A nanobody against a cyanobacterial PIN domain protein

Let's begin with the surface our nanobody covers. The target is a PIN domain-containing protein from Cyanophyceae, and the site spans several helices and the loops between them. It combines a patch of leucine, isoleucine and phenylalanine side chains with a more polar stretch, where a tryptophan sits among charged residues. Every structure and effect we'll discuss is computed from models of the interface, and none is measured.

Here is the target: MKGLDTNVIVRFLVRDDESQWQQADRYINQALENHQTCLINNIVLCEVAWVLRSRYKIKRDQLITILETLLNTNIFVFENSDDIAWAINQMKSGNADFSDYLIVRINQQAGCDETASFDVKLGQLSQVYRLGS

And here is the starting nanobody: EVQVVESGGGLVQPGGSLRLSCAASGFTDLERFGSVAWYRQAPGNQHERVAIIGYFGGPKYPDSVKGRFTISRDNAKNTGYLQMNSLKSEDTAVYYCAREWYTSDSDEPYAYWGQGTQVTVSS

The predicted pose of the binder on its target:
């Protein structure tokens, strides 16, 4: 099993640097050819989502598609695929960022009664206690 | 099974526009991230790539079509597009869509090809 950092995944998805795109594409395809998997951990996945939104100005519906496609690609392994799927589904009905939904899910799965947040967008969730007003 | 199907070709006057579509289905894994490319071939000529785009962004064009052709893709629909404006008689060709990847052991990409769609520019 191979680990992928944020920049490798971003280069694989974005062909703005031809040489780095080709190197990332070959590395991932070589892992597949050798019957290995590639880990995308929670930190990497949240950073990828942020870079695509902030640096590449990807729209929300495009980001949802990318995340779902990554989740459903067999070579990619995640810390917990059910947590990722839950967070993606929240993005379809709410307006908070992917990482915010994943934080709430991880806290819930760790046994937290609630997640405290100042974010009004996240406060729509029953699992969240909104601070302030 | 994997299918790549072009549509939108036809007969158009010089200066006109056409929009080609490239619908793909049956991809199972990494193929979903493949680049979308458009090639053309006129009789007696070799294939010429006229546009390519990565999974997200990075469109590239040769000088012969730059500023006139625009490639795009809708990843949710697994569909690529080629908007062709200000068409000239020299743009007459069969246009092919390809979905492309590199492997570890080749400088040439693997591709799934469509069957092609005829574009004819004449008065």

Numbering runs sequentially along each chain, with no antibody scheme. We compare each mutant with the baseline, meaning the best design so far.

We start in the binder's CDR3 with S106D. Ser106 uses its backbone to hydrogen-bond with target Arg26. With aspartate here, predicted binding is essentially unchanged, and we keep the serine. You might expect a salt bridge, but Asp106 only grazes the arginine, and the hydrogen bond is gone. That bond apparently contributes little.

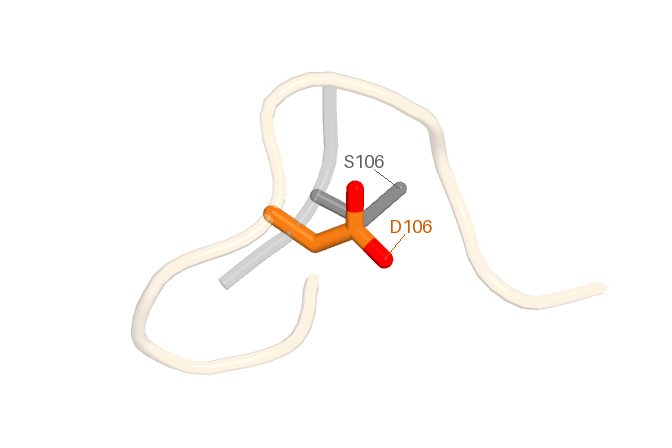
S106D is shown with the old side chain gray and the new one orange; target residues, blue in close-ups, are too distant to be drawn here. Only one of the repeated predictions is pictured each time, with dashes for its possible hydrogen bonds; some don't hold up in repeat predictions, and the text doesn't count them.

Next is Y55Q, in CDR2, where Tyr55 rests against target Leu13 and Ile66. The mutation is predicted to destabilize the complex, so tyrosine stays. The mutant can't be placed reliably on the target, which leaves us no new contacts to inspect. A flexible, polar amide is plausibly a poor substitute for a broad ring beside these hydrophobic residues.

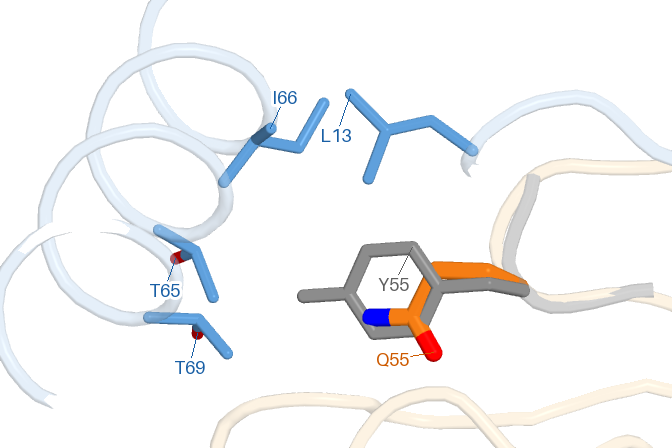
Y55Q is shown with target Leu13, Thr65, Ile66 and Thr69.

In CDR1 we have F33W. Phe33 nestles among target Phe12, Leu13, Thr69, Leu70, Thr73 and Phe76. Tryptophan is expected neither to help nor to hurt, and the baseline stands. The larger ring keeps most of that packing and hydrogen-bonds to Thr73, but it loses Phe76, while binder Leu30 loses touch with target Phe12 and Phe76. The new bond and the lost packing may roughly cancel.

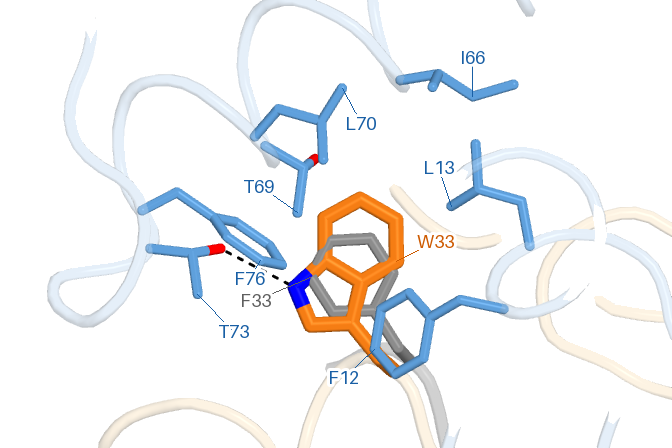
F33W appears among target Phe12, Leu13, Ile66, Thr69, Leu70, Thr73 and Phe76.

Now consider Y102M, in CDR3. Tyr102 lies against target Trp21 and Gln22, and its backbone hydrogen-bonds to target Asp25 and Asn29. This is a predicted gain, and the mutant becomes our baseline. Met102 preserves those contacts and adds packing against target Asp25 and Arg26, perhaps because a flexible chain follows the helix more closely than a rigid ring.

Other contacts shift too. Binder Tyr55 gains a hydrogen bond to target Thr69, binder Phe56 meets target Ile66, and binder Lys60 meets target Asp16. Binder Asp105 escapes the like charge of target Glu33. In exchange, binder Leu30 loses target Phe12, and binder Asp107 loses its salt bridge to target Arg26.

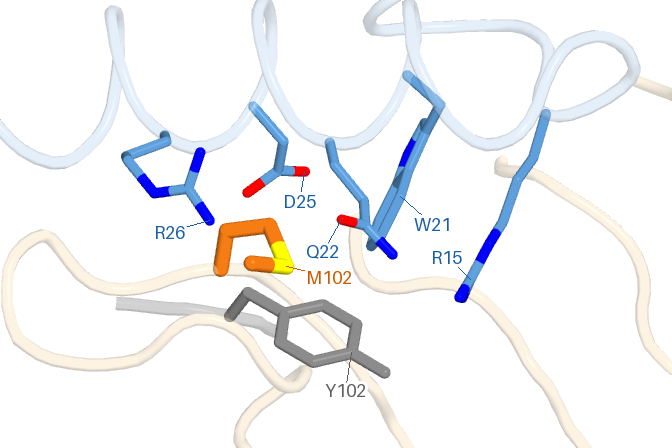
Y102M is shown beside target Arg15, Trp21, Gln22, Asp25 and Arg26.

Nearby in CDR3 comes E100F. Glu100 forms a salt bridge with target Arg15. Predicted binding is much weaker, so we keep the glutamate. No dependable bound arrangement emerges for this mutant. Phenylalanine both removes the charge pairing and brings a bulky, nonpolar ring to a charged spot, and either could contribute.

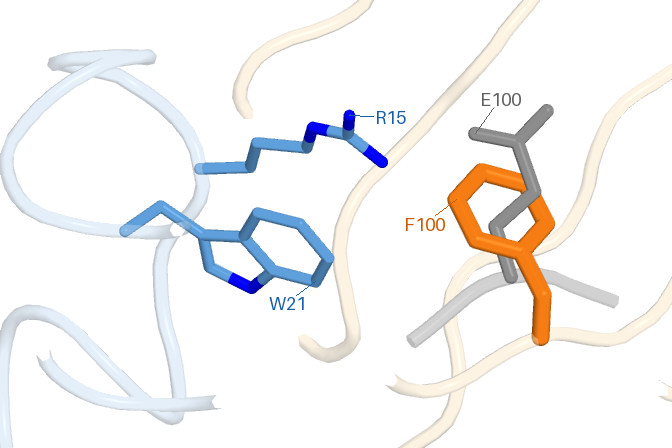
E100F is shown with target Arg15 and Trp21.

Back in CDR1, we try D29G. Asp29 leans on target Thr73 and Asn74 and hydrogen-bonds to the backbone of Asn74 and Ile75 in the same loop. The mutation is expected to hurt, and it is set aside. Gly29 makes no lasting contact with the target. Removing the side chain probably costs a foothold, and it may also loosen CDR1.

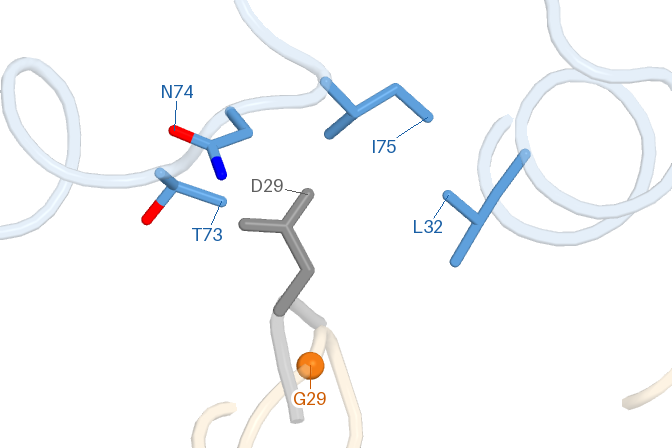
D29G appears beside target Leu32, Thr73, Asn74 and Ile75.

We return to Y55Q, now with Met102 in place. Here Tyr55 touches target Leu13, shares a backbone hydrogen bond with it, and also bonds to target Thr69. The result is a large predicted loss, and tyrosine remains. Gln55 keeps the Leu13 contacts, and binder Phe56 now touches Leu13 too, but the Thr69 bond disappears. Glutamine seems unable to match the tyrosine's reach or its flat packing surface.

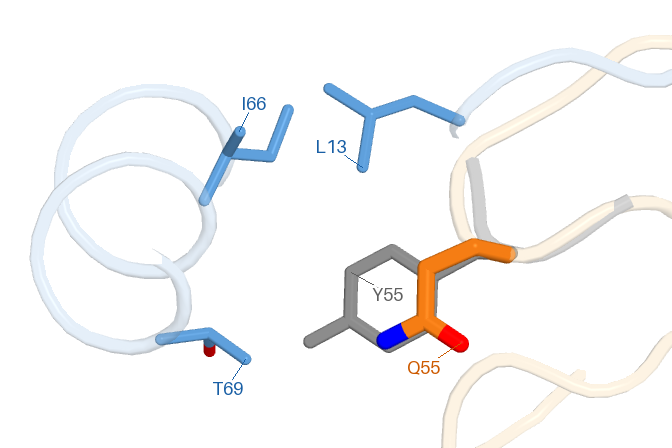
Y55Q is shown with target Leu13, Ile66 and Thr69.

What about Y55L, which replaces that same tyrosine, next to target Leu13 and Thr69, with a purely hydrophobic residue? It is predicted to destabilize the complex severely, so the baseline holds. The contacts mirror those of glutamine: Leu13 is retained and also picked up by binder Phe56, while the Thr69 bond is lost. Hydrophobicity alone appears insufficient, though these mutants don't separate the tyrosine's ring from its hydroxyl.

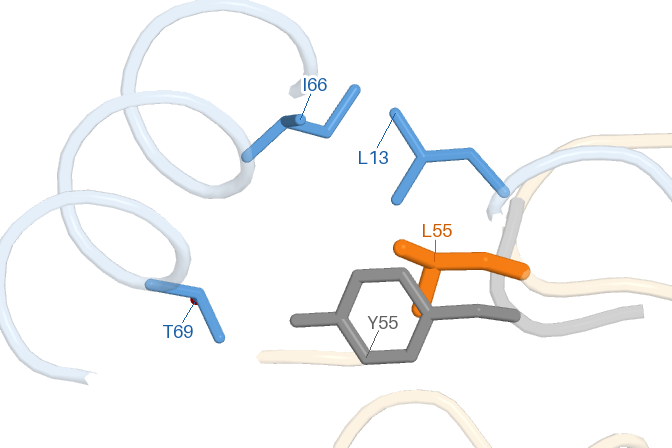
Y55L is shown with target Leu13, Ile66 and Thr69.

M102T takes us to CDR3, where Met102 lies along target Trp21, Gln22, Asp25 and Arg26, with backbone bonds to Asp25 and Asn29. Threonine is predicted to diminish binding, and methionine stays. Thr102 bonds to Asp25 through both backbone and side chain and still touches Arg26, which gains a bond from the backbone of binder Thr103. But the Trp21, Gln22 and Asn29 contacts vanish, suggesting that extra polar bonds don't make up for a shorter reach.

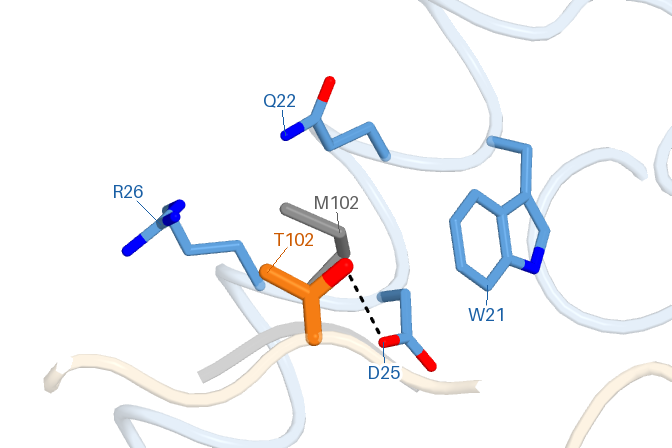
M102T appears with target Trp21, Gln22, Asp25 and Arg26.

Further along CDR3 is P109E. Pro109 only brushes target Arg15, Trp21 and Gln22. Predicted binding is weaker, so we retain proline. Glu109 forms a salt bridge with target Arg15, and binder Asp107 regains its bridge to target Arg26, but the new carboxylate also sits near target Glu18. That repulsion, or the loss of proline's stiffness, may outweigh the attractions.

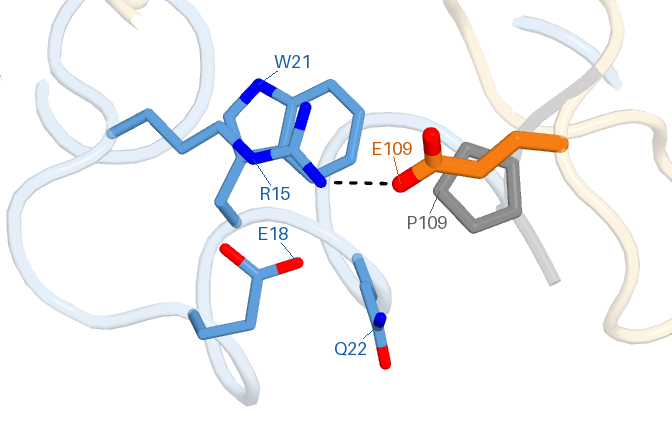
P109E is shown near target Arg15, Glu18, Trp21 and Gln22.

With D29W we revisit the CDR1 aspartate that contacts the target loop from Thr73 to Ile75. This mutation is expected to hurt badly, and we leave it behind. The modelling gives no trustworthy placement for the mutant. One reasonable guess is that tryptophan is too large to sit so close to the target's backbone.

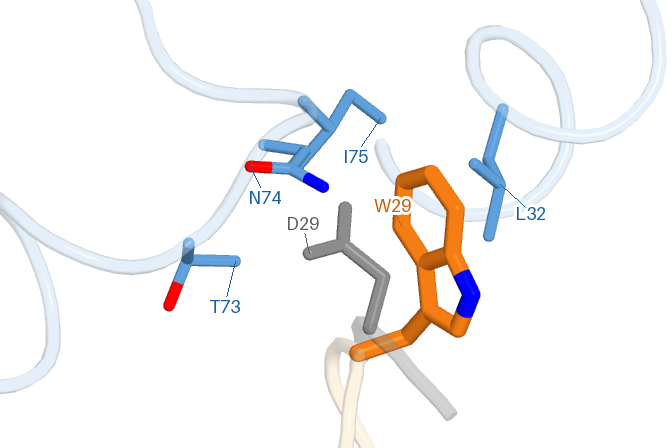
D29W is shown with target Leu32, Thr73, Asn74 and Ile75.

D29Y replaces the same aspartate, with its bonds to the backbone of target Asn74 and Ile75. We get a predicted loss, and the baseline is unchanged. Tyr29 gives up the loop contacts and settles against target Leu32. The ring probably can't fit where aspartate sits, and its new contact seems not to compensate.

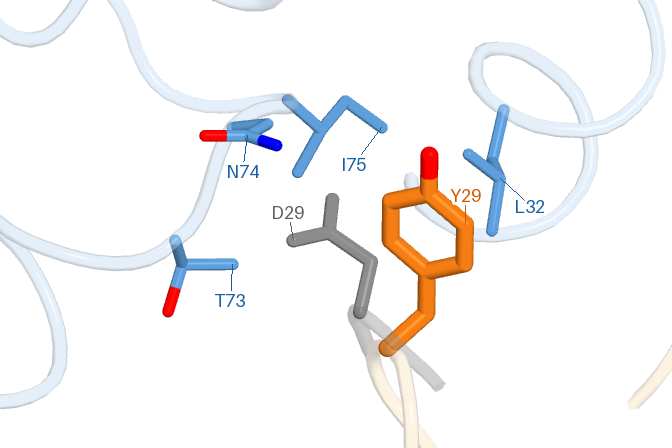
D29Y appears with target Leu32, Thr73, Asn74 and Ile75.

One residue along, we have L30S. Leu30 tucks between target Ile28, Asn29 and Leu32 on a helix and Ile75 and Phe76 on a loop. Serine is predicted to diminish binding sharply, so leucine stays. How this mutant would sit on the target is uncertain, but a small polar side chain would likely leave that largely hydrophobic space unfilled.

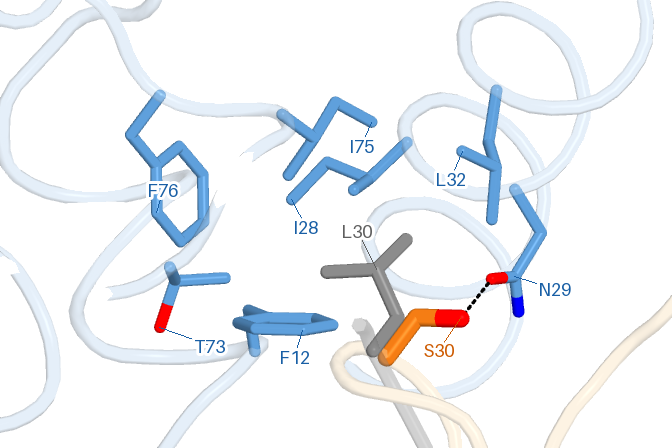
L30S is shown among target Phe12, Ile28, Asn29, Leu32, Thr73, Ile75 and Phe76.

Over in CDR2, we try F56V. Phe56 touches target Ile58, Gln62 and Ile66, and its backbone hydrogen-bonds to that of target Leu13. The mutation is predicted to stabilize the complex, and it joins Y102M in the baseline. Val56 keeps the backbone bond, Ile58 and Ile66, and trades Gln62 for packing with target Leu13, Val14 and Leu52. A compact, branched side chain seems to nest better among these aliphatic residues.

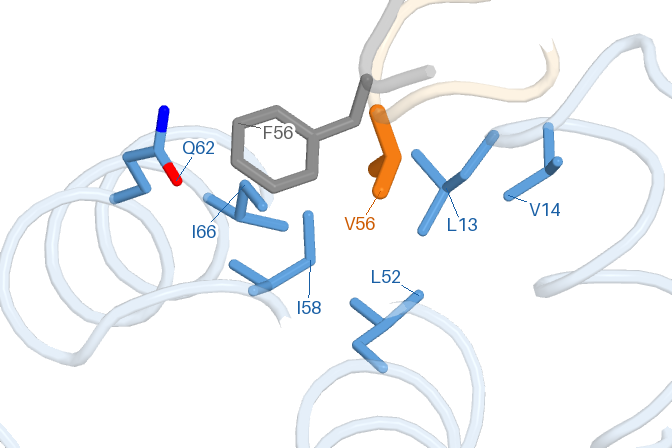
F56V is shown with target Leu13, Val14, Leu52, Ile58, Gln62 and Ile66.

Now take F33E, in CDR1. Phe33 is still surrounded by target Phe12, Leu13, Thr69, Leu70, Thr73 and Phe76. Predicted binding is far weaker, and we keep phenylalanine. The mutant has no convincing docked position. Presumably this pocket can't accommodate a carboxylate, which would have to shed water without finding a positive partner.

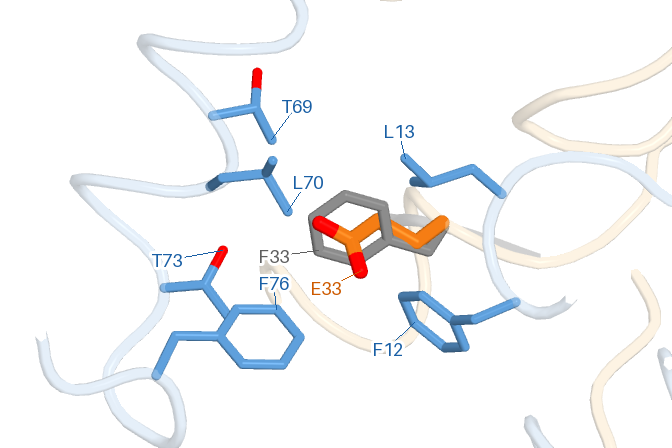
F33E is laid onto the earlier design's pose, with target Phe12, Leu13, Thr69, Leu70, Thr73 and Phe76.

Also in CDR1 is D29A. In this baseline, Asp29 touches target Asn74 and bonds to the backbone of Asn74 and Ile75. Predicted binding stays about level, so aspartate remains. Ala29 rests against target Thr73 without those bonds, and binder Arg32 loses contact with target Thr69. The bonds therefore look dispensable here. Alongside glycine and the aromatics, tried on the previous baseline, this suggests that having a small side chain matters more than having a charge.

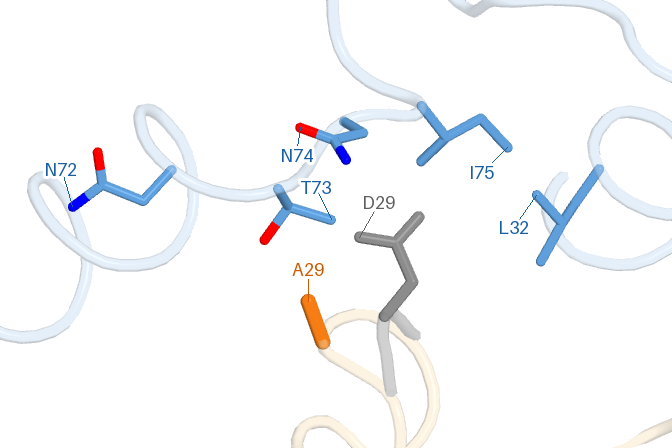
D29A appears beside target Leu32, Asn72, Thr73, Asn74 and Ile75.

V56L brings us back to CDR2, where Val56 contacts target Leu13, Val14, Leu52, Ile58 and Ile66. The predicted effect is neutral, and valine stays. Leu56 keeps the backbone bond to Leu13 and all the packing except Val14, so either aliphatic residue seems to suit. Elsewhere, binder Thr103 gains a backbone bond to target Arg26, binder Pro109 loses target Trp21, and binder Glu100 loses its salt bridge to target Arg15. That hints that the bridge alone doesn't explain E100F.

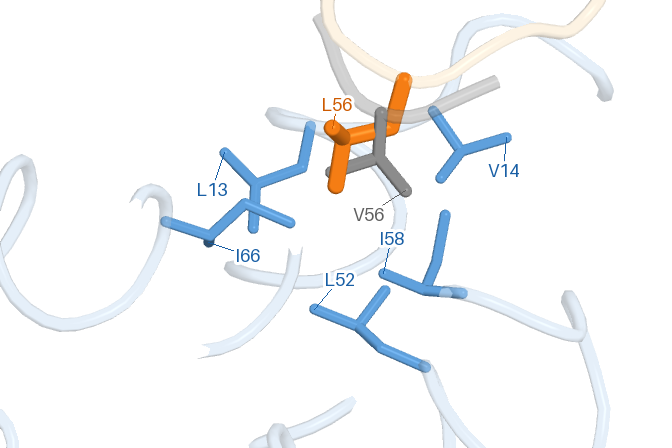
V56L is shown with target Leu13, Val14, Leu52, Ile58 and Ile66.

G58Y/T103S changes CDR2 and CDR3 together. Binder Gly58 has only glancing contact with target Val14, Arg15 and Asp16, as does binder Thr103 with target Arg26 and Glu33. The pair is predicted to boost binding, and both enter the baseline. The new Tyr58 hydrogen-bonds to the backbone of target Arg55 and lies against target Tyr56. Binder Ser103 remains marginal, while binder Val56 loses target Val14 and Leu52. The tyrosine's added reach is a tempting explanation, but neither mutation is tested alone, so the credit belongs to the pair.

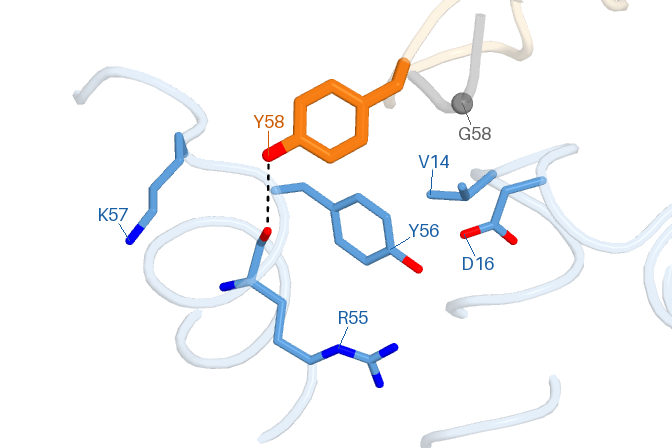
G58Y is shown with target Val14, Asp16, Arg55, Tyr56 and Lys57.

The best design overall is thus F56V/G58Y/Y102M/T103S. Its predicted binding is far stronger than the starting nanobody's, and its interface is modelled with confidence.

Here is its sequence: EVQVVESGGGLVQPGGSLRLSCAASGFTDLERFGSVAWYRQAPGNQHERVAIIGYVGYPKYPDSVKGRFTISRDNAKNTGYLQMNSLKSEDTAVYYCAREWMSSDSDEPYAYWGQGTQVTVSS

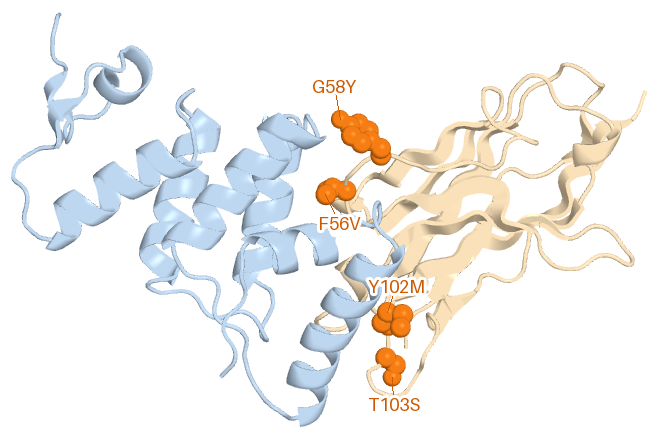
The whole final complex has the target in pale blue and the binder in pale orange, with side chains that differ from the start as orange spheres.

So what does this target want from a binder? In CDR1, the predictions favor hydrophobic anchors: Leu30 against target Ile28, Leu32 and Ile75, and Phe33, or a tryptophan, against target Phe12, Leu13 and Leu70. Beside them, binder position 29 does best with something small, aspartate or alanine. In CDR2, they favor Tyr55 and an aliphatic residue at 56, both covering target Leu13 and Ile66 while bonding to Leu13 through their backbones. Binder Tyr58, which reaches target Tyr56, is favored in combination with Ser103. In CDR3, they favor Met102 stretched along the target helix from Trp21 to Arg26, Glu100 facing target Arg15, and proline kept at 109.

The predictions argue against serine at binder position 30, a negative charge at 33, glycine or large rings at 29, and phenylalanine at 100. They also discourage trading Tyr55 for glutamine or leucine, or shortening Met102 to threonine. And an acid near a target arginine is no automatic benefit: it is expected to make no difference at 106 and to hurt at 109, where the target has a glutamate of its own close by.